Designing a nanobody against a Bacteroidota DUF4783 protein

The target was a DUF4783 domain-containing protein from Bacteroidota, possibly one domain of it: MKTRLIISTIIISFSISLHAQDSDQVMSQIKAAIKSMNASALASHFSDRIDLETPGIDGSYSKNQAEVIINDFFKKEPLKSFTINHQGSSNDGSKYMIGTYINKSDKEYRVYILIKISGDNFKINQLQFEED

The starting nanobody, numbered sequentially along its chain: EVKLVESGGGLVQPGGSLRLSCAASGSISNFRLIGWYRQTPGKQRDLVADISPSGIAFYGDSVKGRFTISRDNTKNTVYLQMNSLKPEDTAVYYCYGFDRRGSDYWGQGTQVTVSS

Predicted structure:
Amino acid sequence: MKTRLIISTIIISFSISLHAQDSDQVMSQIKAAIKSMNASALASHFSDRIDLETPGIDGSYSKNQAEVIINDFFKKEPLKSFTINHQGSSNDGSKYMIGTYINKSDKEYRVYILIKISGDNFKINQLQFEED
Amino acid sequence: EVKLVESGGGLVQPGGSLRLSCAASGSISNFRLIGWYRQTPGKQRDLVADISPSGIAFYGDSVKGRFTISRDNTKNTVYLQMNSLKPEDTAVYYCYGFDRRGSDYWGQGTQVTVSS
Repeated sequence: MKTRLIISTIIISFSISLHAQDSDQVMSQIKAAIKSMNASALASHFSDRIDLETPGIDGSYSKNQAEVIINDFFKKEPLKSFTINHQGSSNDGSKYMIGTYINKSDKEYRVYILIKISGDNFKINQLQFEED
Repeated sequence: EVKLVESGGGLVQPGGSLRLSCAASGSISNFRLIGWYRQTPGKQRDLVADISPSGIAFYGDSVKGRFTISRDNTKNTVYLQMNSLKPEDTAVYYCYGFDRRGSDYWGQGTQVTVSS
């Protein structure tokens, strides 16, 4: 099955995929999960404990608890648009995004997402949806 | 309302250094991020550097390794040390804060000009 020609071509692709989870790819996946209101996809990027804030909720939660909370937020605040206003990266690999989440009733939320690197993994450490 | 006031801009030769200060009228501990953006005419404001309450510093790609951001919580002031300045660093530098309630705060801007 795996030929030397396939290995050479796939090694370039595998080397990119195997060396590091591309932070731009993870950032893109997080944005896509929010744009699709996919709580499961978003939660796949959560750290084991995450600082989470949504209307009426502010605390530190397990990954599983945070998924339930975010799913409830998406159901109650169905998306009209989501845009990134600011983003940054640090020398240690941490990243942030500040975005604007507008629901179908034109209510505006400012979104803060802090992603920390631990080894080769990028995980969401903080996530806030704050009514503007 | 917290107000942000920049100082330290000016004219400098290529390869030179400048230090910007941003003084806040209130506690900077409530900002999730505080730092600087810069703008050249006709362009959007770009991140230069900002810093979290825990001290995680974030940089724009073009300034990494040349600029250093720091904070002094007792003076409610954020500093930007700019070294190895280039003509492309010429811009208006705005202090920026993003607080825990999701509000943006902008200073009035200070001009930095890098020219021989």

All structures and binding effects here were computed rather than measured, and may be mistaken.

The first step was G102W in the binder's CDR3, where the backbone of Gly102 hydrogen-bonded to the target's Arg110. The result was a large predicted loss, with no reliable placement of the binder on the target. Glycine takes little room and permits unusual backbone angles, so a bulky ring may have crowded the site or reshaped the loop.

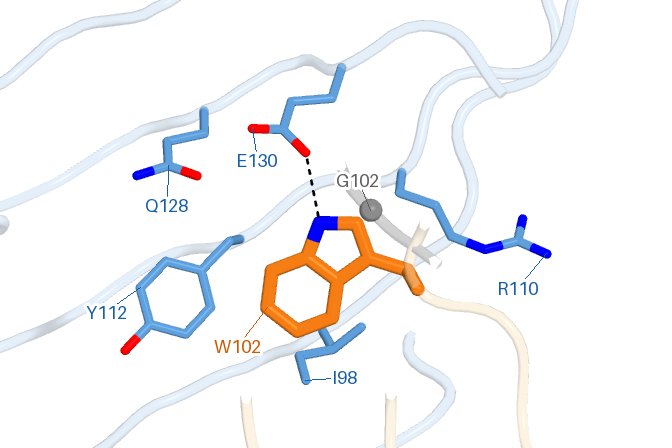
G102W beside the target's Arg110 and Tyr112, with the old side chain gray, the new one orange and target residues blue. In every panel, a dashed line is a polar contact in that particular model; some don't hold up in repeat predictions, and the text doesn't count them.

Next, F58K and Y59H were made together in CDR2. Phe58 lay against the target's Gly88, Ser89, Ser90, Ser94, Lys95 and Tyr96, while Tyr59 formed a backbone-to-backbone hydrogen bond with the target's Ser89. The modelled interface deteriorated sharply, and its geometry became uncertain. A charged, flexible lysine seemed a poor substitute for a broadly packed ring, though the two mutations could not be judged separately.

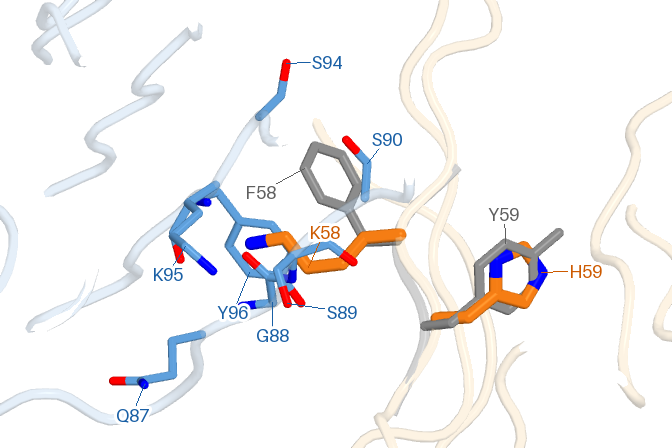
F58K and Y59H laid onto the earlier pose, near the target's Gly88, Ser89 and Tyr96.

D104N changed the CDR3 aspartate that formed a salt bridge with the target's Arg110. This variant badly underperformed in silico and had no dependable pose. Asparagine is nearly the same shape as aspartate but neutral, which pointed to the negative charge as the important feature.

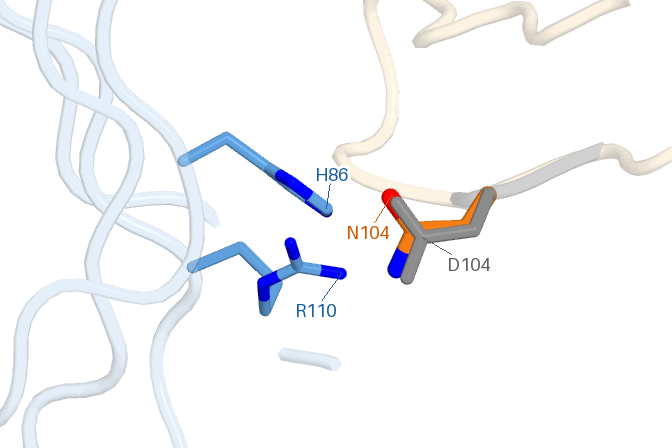
D104N laid onto the earlier pose, with the target's His86 and Arg110.

F98W enlarged the ring of the binder's Phe98, a CDR3 residue resting on the target's Ile98, Arg110 and Tyr112. A large predicted loss followed, and the complex could not be modelled with confidence. Tryptophan is also aromatic, so its extra bulk was the likelier problem.

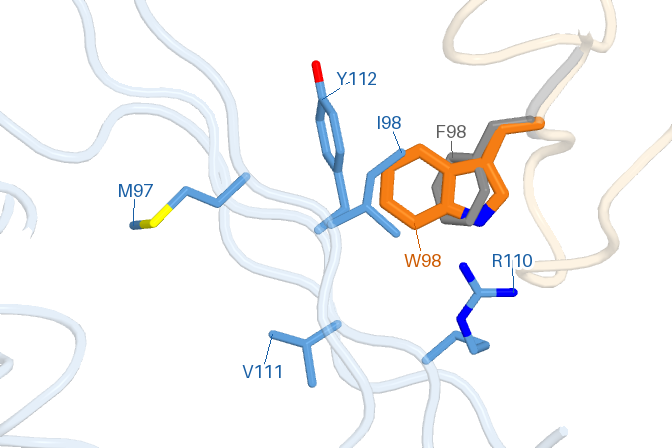
F98W laid onto the earlier pose, facing the target's Ile98, Arg110 and Tyr112.

F98L put a smaller, branched side chain against the same target residues. It too underperformed heavily in silico, leaving no trustworthy contacts to inspect. Leucine is hydrophobic but lacks a flat face, suggesting that this patch needed a particular shape.

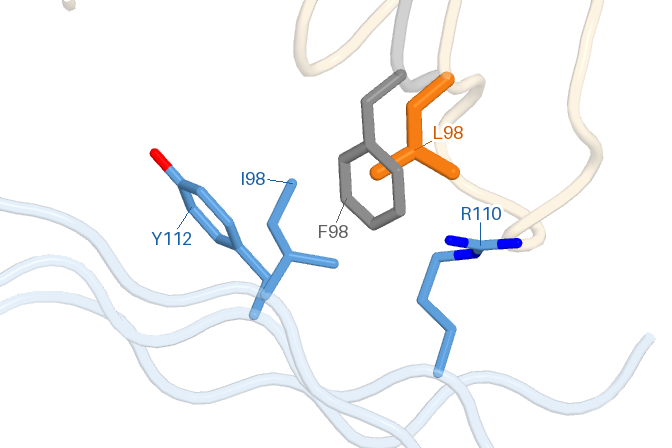
F98L with the target's Ile98, Arg110 and Tyr112.

F58M, made alone, replaced the binder's ring lying across the target's Gly88 to Ser90 and Ser94 to Tyr96. The modelled interface deteriorated severely, and no convincing pose emerged. Glycine and serine leave the target's backbone accessible, and a rigid ring probably covered that shallow surface better than a flexible chain could.

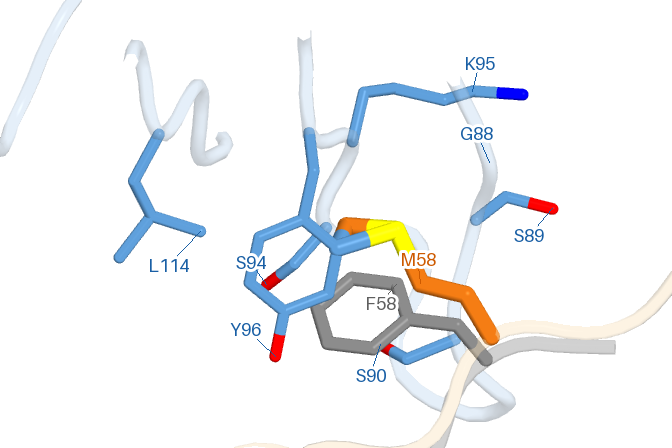
F58M near the target's Gly88, Ser89, Lys95 and Tyr96.

The next step combined A57K in CDR2 with S103R in CDR3. Ala57 only grazed the target's Ser89, Ser90 and Asn91, and Ser103 had no consistent contact. The pair gave a predicted gain, and both mutations entered the working design. Lys57 hydrogen-bonded through its backbone to the target's Ser90, while Arg103 found no lasting partner. The CDR2 backbone may have settled closer to the target, but the contacts showed no role for either new charge, and neither mutation could be credited alone.

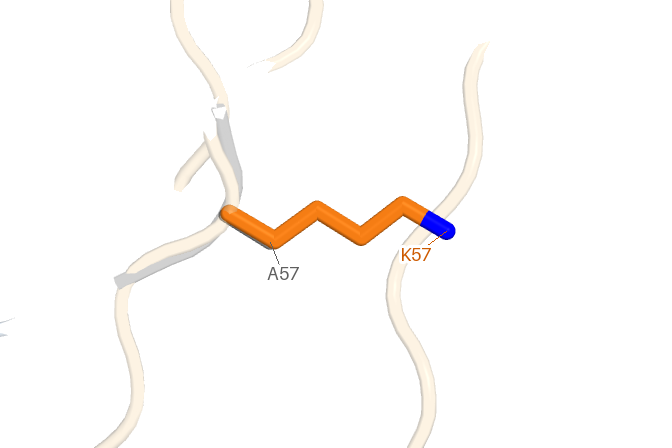
A57K, with no target residue close enough to be drawn.

F58Y added a hydroxyl to the binder's Phe58, still packed between the target's Gly88 to Ser90 and Ser94 to Tyr96. The variant fell far short of the working design in silico, with its placement unresolved. The hydroxyl may have lacked room or a hydrogen-bonding partner. Together with the methionine result, this suggested a close fit to the plain phenyl ring.

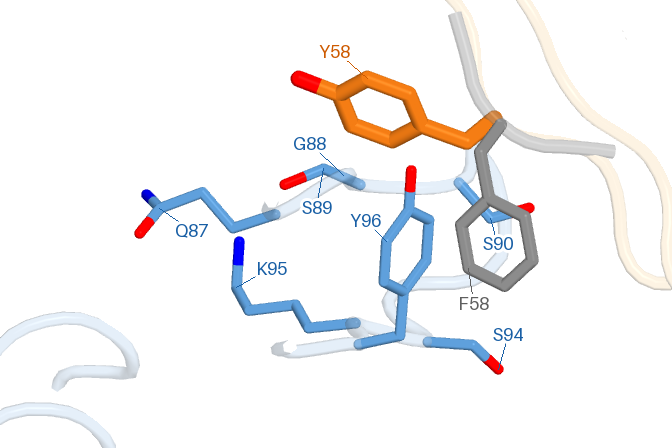
F58Y laid onto the earlier pose, near the target's Gly88, Ser90 and Tyr96.

I56Y altered a CDR2 residue that lightly brushed the target's Ser90, Ser94 and Lys116. The predicted loss was large. Tyr56 packed against the target's Ser90 and Ser94 and hydrogen-bonded to its Asp92 and Ser94, but other contacts disappeared. The binder's Arg32 lost a hydrogen bond to the target's Gln126, Lys57 lost its bond to Ser90, and Phe58 no longer rested on Ser94. The larger residue apparently made its own contacts at the expense of the overall fit.

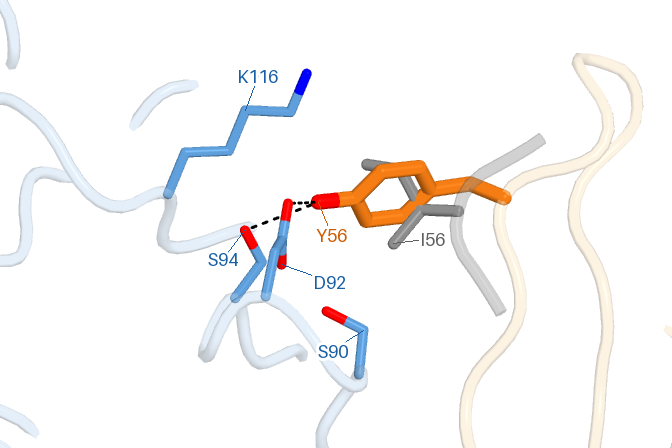
I56Y with the target's Ser90, Asp92, Ser94 and Lys116.

K57H and Y59N then changed the binder residues whose backbones bonded to the target's Ser90 and Ser89, respectively. The modelled interface deteriorated greatly, and no pose could be trusted. Both new residues could in principle make the same backbone bonds, so the contacts did not explain the result or show which mutation mattered.

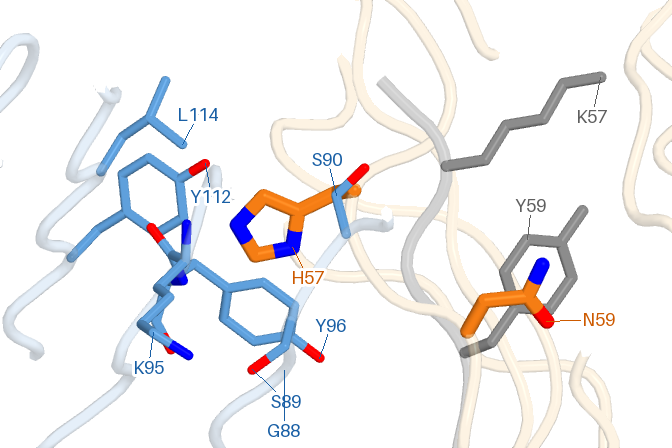
K57H and Y59N laid onto the earlier pose, near the target's Ser89 and Ser90.

F98L was tried again in the current working design, where the binder's Phe98 sat against the target's Ile98 and Tyr112. Once more there was a large predicted loss and no credible pose. The mutations carried at positions 57 and 103 evidently did not compensate for the missing ring.

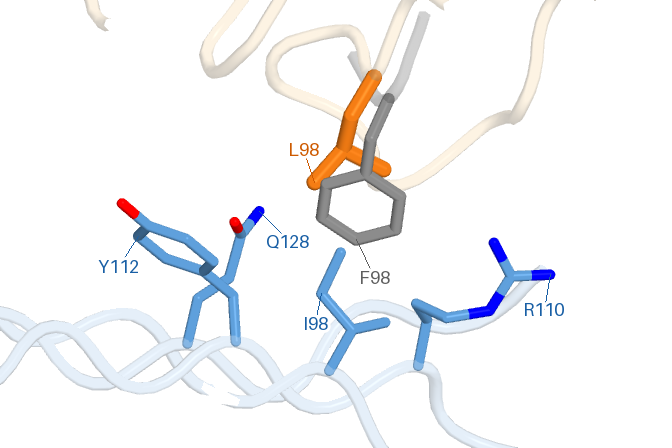
F98L near the target's Ile98, Tyr112 and Gln128.

L33T changed a CDR1 leucine that lay against the target's Tyr96 and Tyr112. This design underperformed by a wide margin in silico, and its binding mode was unclear. Threonine is shorter and more polar, and probably could not fill the hydrophobic space beside those rings.

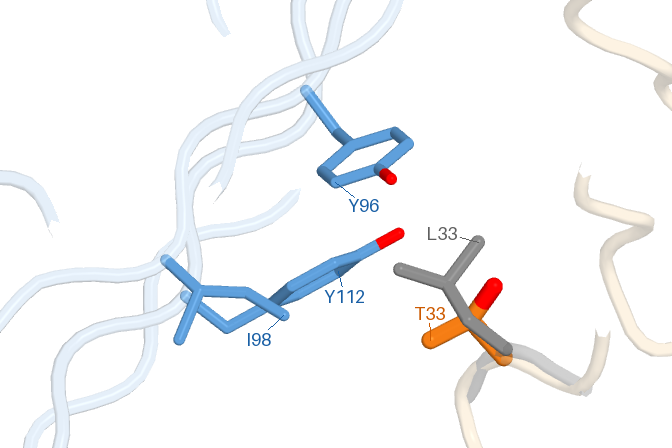
L33T laid onto the earlier pose, with the target's Tyr96, Ile98 and Tyr112.

I56L and G102F came as a pair. The binder's Ile56 skimmed the target's Ser90, Ser94 and Lys116, and Gly102 made the backbone bond to the target's Arg110. A steep predicted loss resulted, with no reliable model of the complex. A ring at position 102 recalled G102W and may again have disturbed the loop, although Leu56 could also have contributed.

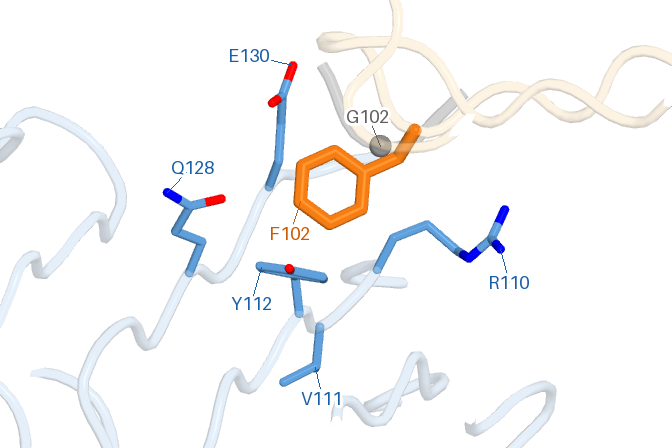
G102F near the target's Arg110, Tyr112 and Glu130.

D104H placed a histidine where the binder's aspartate paired with the target's Arg110. The modelled interface deteriorated drastically and could not be defined with confidence. Like asparagine, histidine can hydrogen-bond but offers no negative charge, strengthening the inference that the salt bridge mattered.

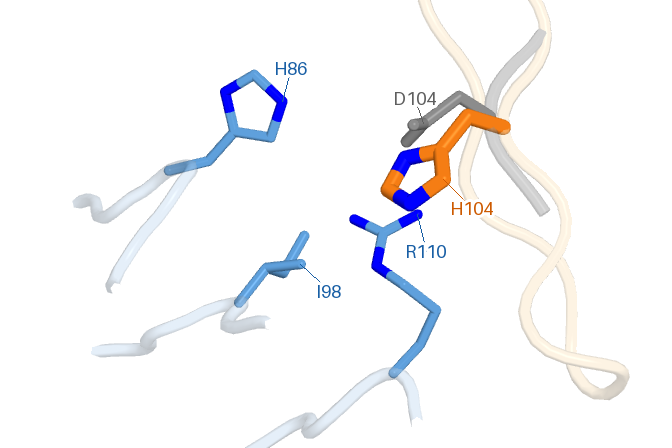
D104H laid onto the earlier pose, with the target's His86 and Arg110.

S52T added a methyl group to a CDR2 serine that had no persistent contact with the target. It outperformed the working design in silico and was carried forward. Thr52 lightly touched the target's Tyr112, and the binder's Ile56 now packed against the target's Lys116. The branched side chain may have filled a small gap or steadied the loop while keeping its hydroxyl.

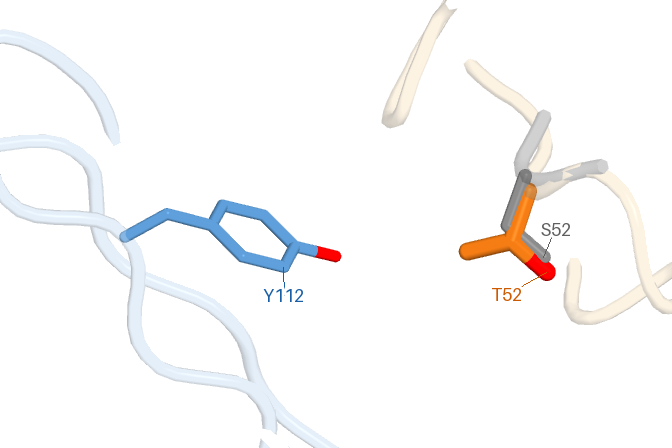
S52T with the target's Tyr112.

F98M exchanged the binder's ring on the target's Ile98, Arg110 and Tyr112 for a flexible hydrophobic chain. The predicted loss was severe, and the binder's position was left in doubt. As with tryptophan and leucine, hydrophobicity without phenylalanine's size and shape seemed insufficient.

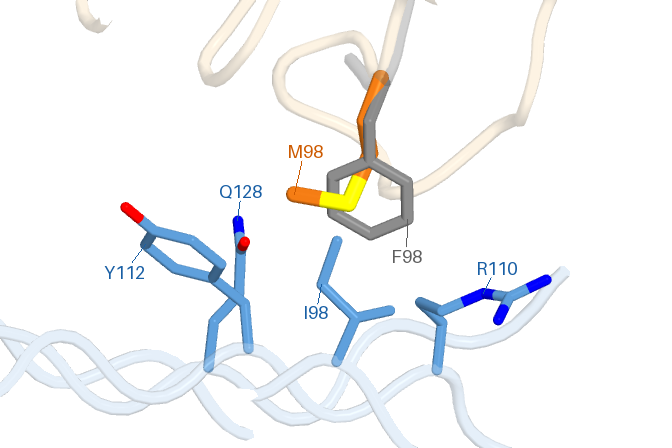
F98M facing the target's Ile98, Arg110 and Tyr112.

L33M was combined with T52N. The binder's Leu33 contacted the target's Tyr96, Ile98 and Tyr112, and Thr52 just reached Tyr112. The pair underperformed in silico, though less severely than the earlier losses. Met33 kept both tyrosines but lost Ile98, and Asn52 grazed the target's Leu114 instead of Tyr112. The binder's own Tyr96 gained a hydrogen bond to the target's His86, and its Arg100 gained a salt bridge with the target's Glu53. Poorer hydrophobic packing may have outweighed these polar additions, but neither mutation was tested alone.

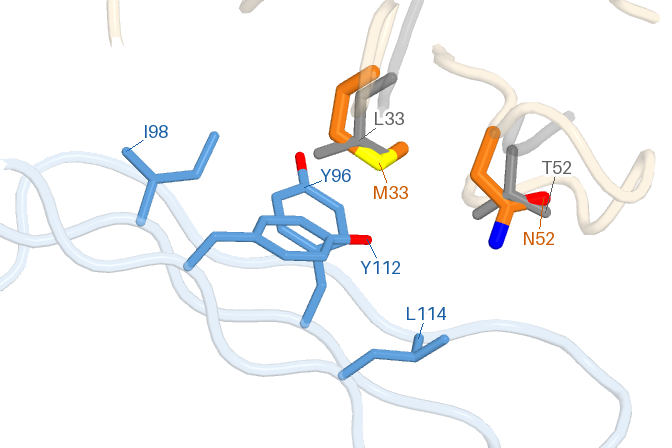
L33M and T52N with the target's Tyr96, Ile98, Tyr112 and Leu114.

R32I and F98H were made together. Arg32, in CDR1, formed a salt bridge with the target's Glu53, packed against its Tyr112 and Gln128, and hydrogen-bonded to its Gln126 and Gln128. The binder's Phe98 covered the target's Ile98, Arg110 and Tyr112. The modelled interface deteriorated sharply, yielding no dependable pose. Isoleucine cannot make arginine's polar contacts, and histidine is smaller and more polar than phenylalanine, so either or both could have been responsible.

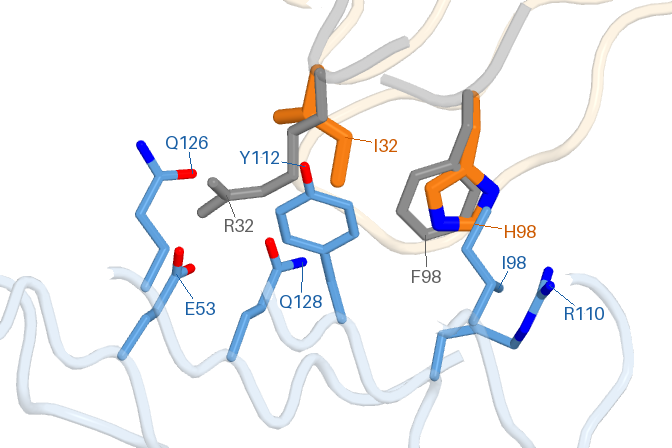
R32I and F98H laid onto the earlier pose, with the target's Glu53, Ile98, Tyr112 and Gln128.

The best design carried S52T, A57K and S103R. It had a confidently modelled interface and far outperformed the starting nanobody in silico.

Its sequence was: EVKLVESGGGLVQPGGSLRLSCAASGSISNFRLIGWYRQTPGKQRDLVADITPSGIKFYGDSVKGRFTISRDNTKNTVYLQMNSLKPEDTAVYYCYGFDRRGRDYWGQGTQVTVSS

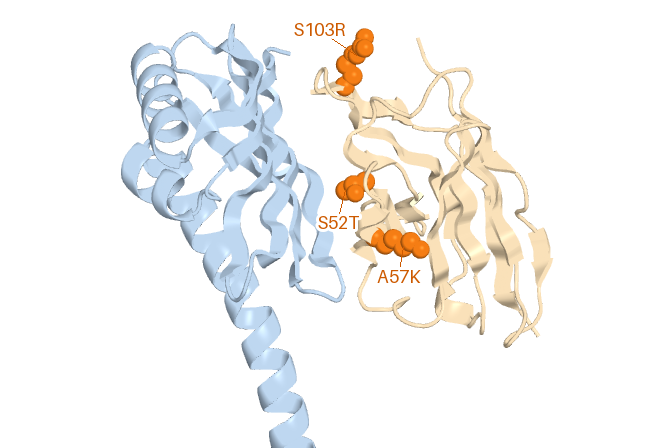
The final complex, with the target pale blue, the binder pale orange and the side chains that differ from the start as orange spheres.

Against this target, the predictions favored close-fitting hydrophobic side chains flanked by charge pairs. The binder's Phe58 suited the shallow surface around the target's Gly88 to Ser90 and Tyr96, while Phe98 and Leu33 covered the patch around the target's Ile98 and Tyr112. The models preferred a negative Asp104 opposite the target's Arg110, with a small Gly102 nearby. They also placed Arg32 against the target's Glu53, Gln126 and Gln128, although that arginine was never changed alone.

Other modelled support came from the binder's Tyr37 and Asp50 on the target's Tyr96, Tyr37 and Trp106 on His86, and Ile56 on Lys116. The backbones of the binder's Tyr59 and Arg100 bonded to the target's Ser89 and Gln128, respectively.

The predictions argued against replacing either phenylalanine, even conservatively, removing the charge at 104, putting a short polar residue at 33, or adding large rings at 56 or 102. They favored preserving these anchors and adjusting positions that had little contact, with threonine at 52 and the combination of lysine at 57 and arginine at 103.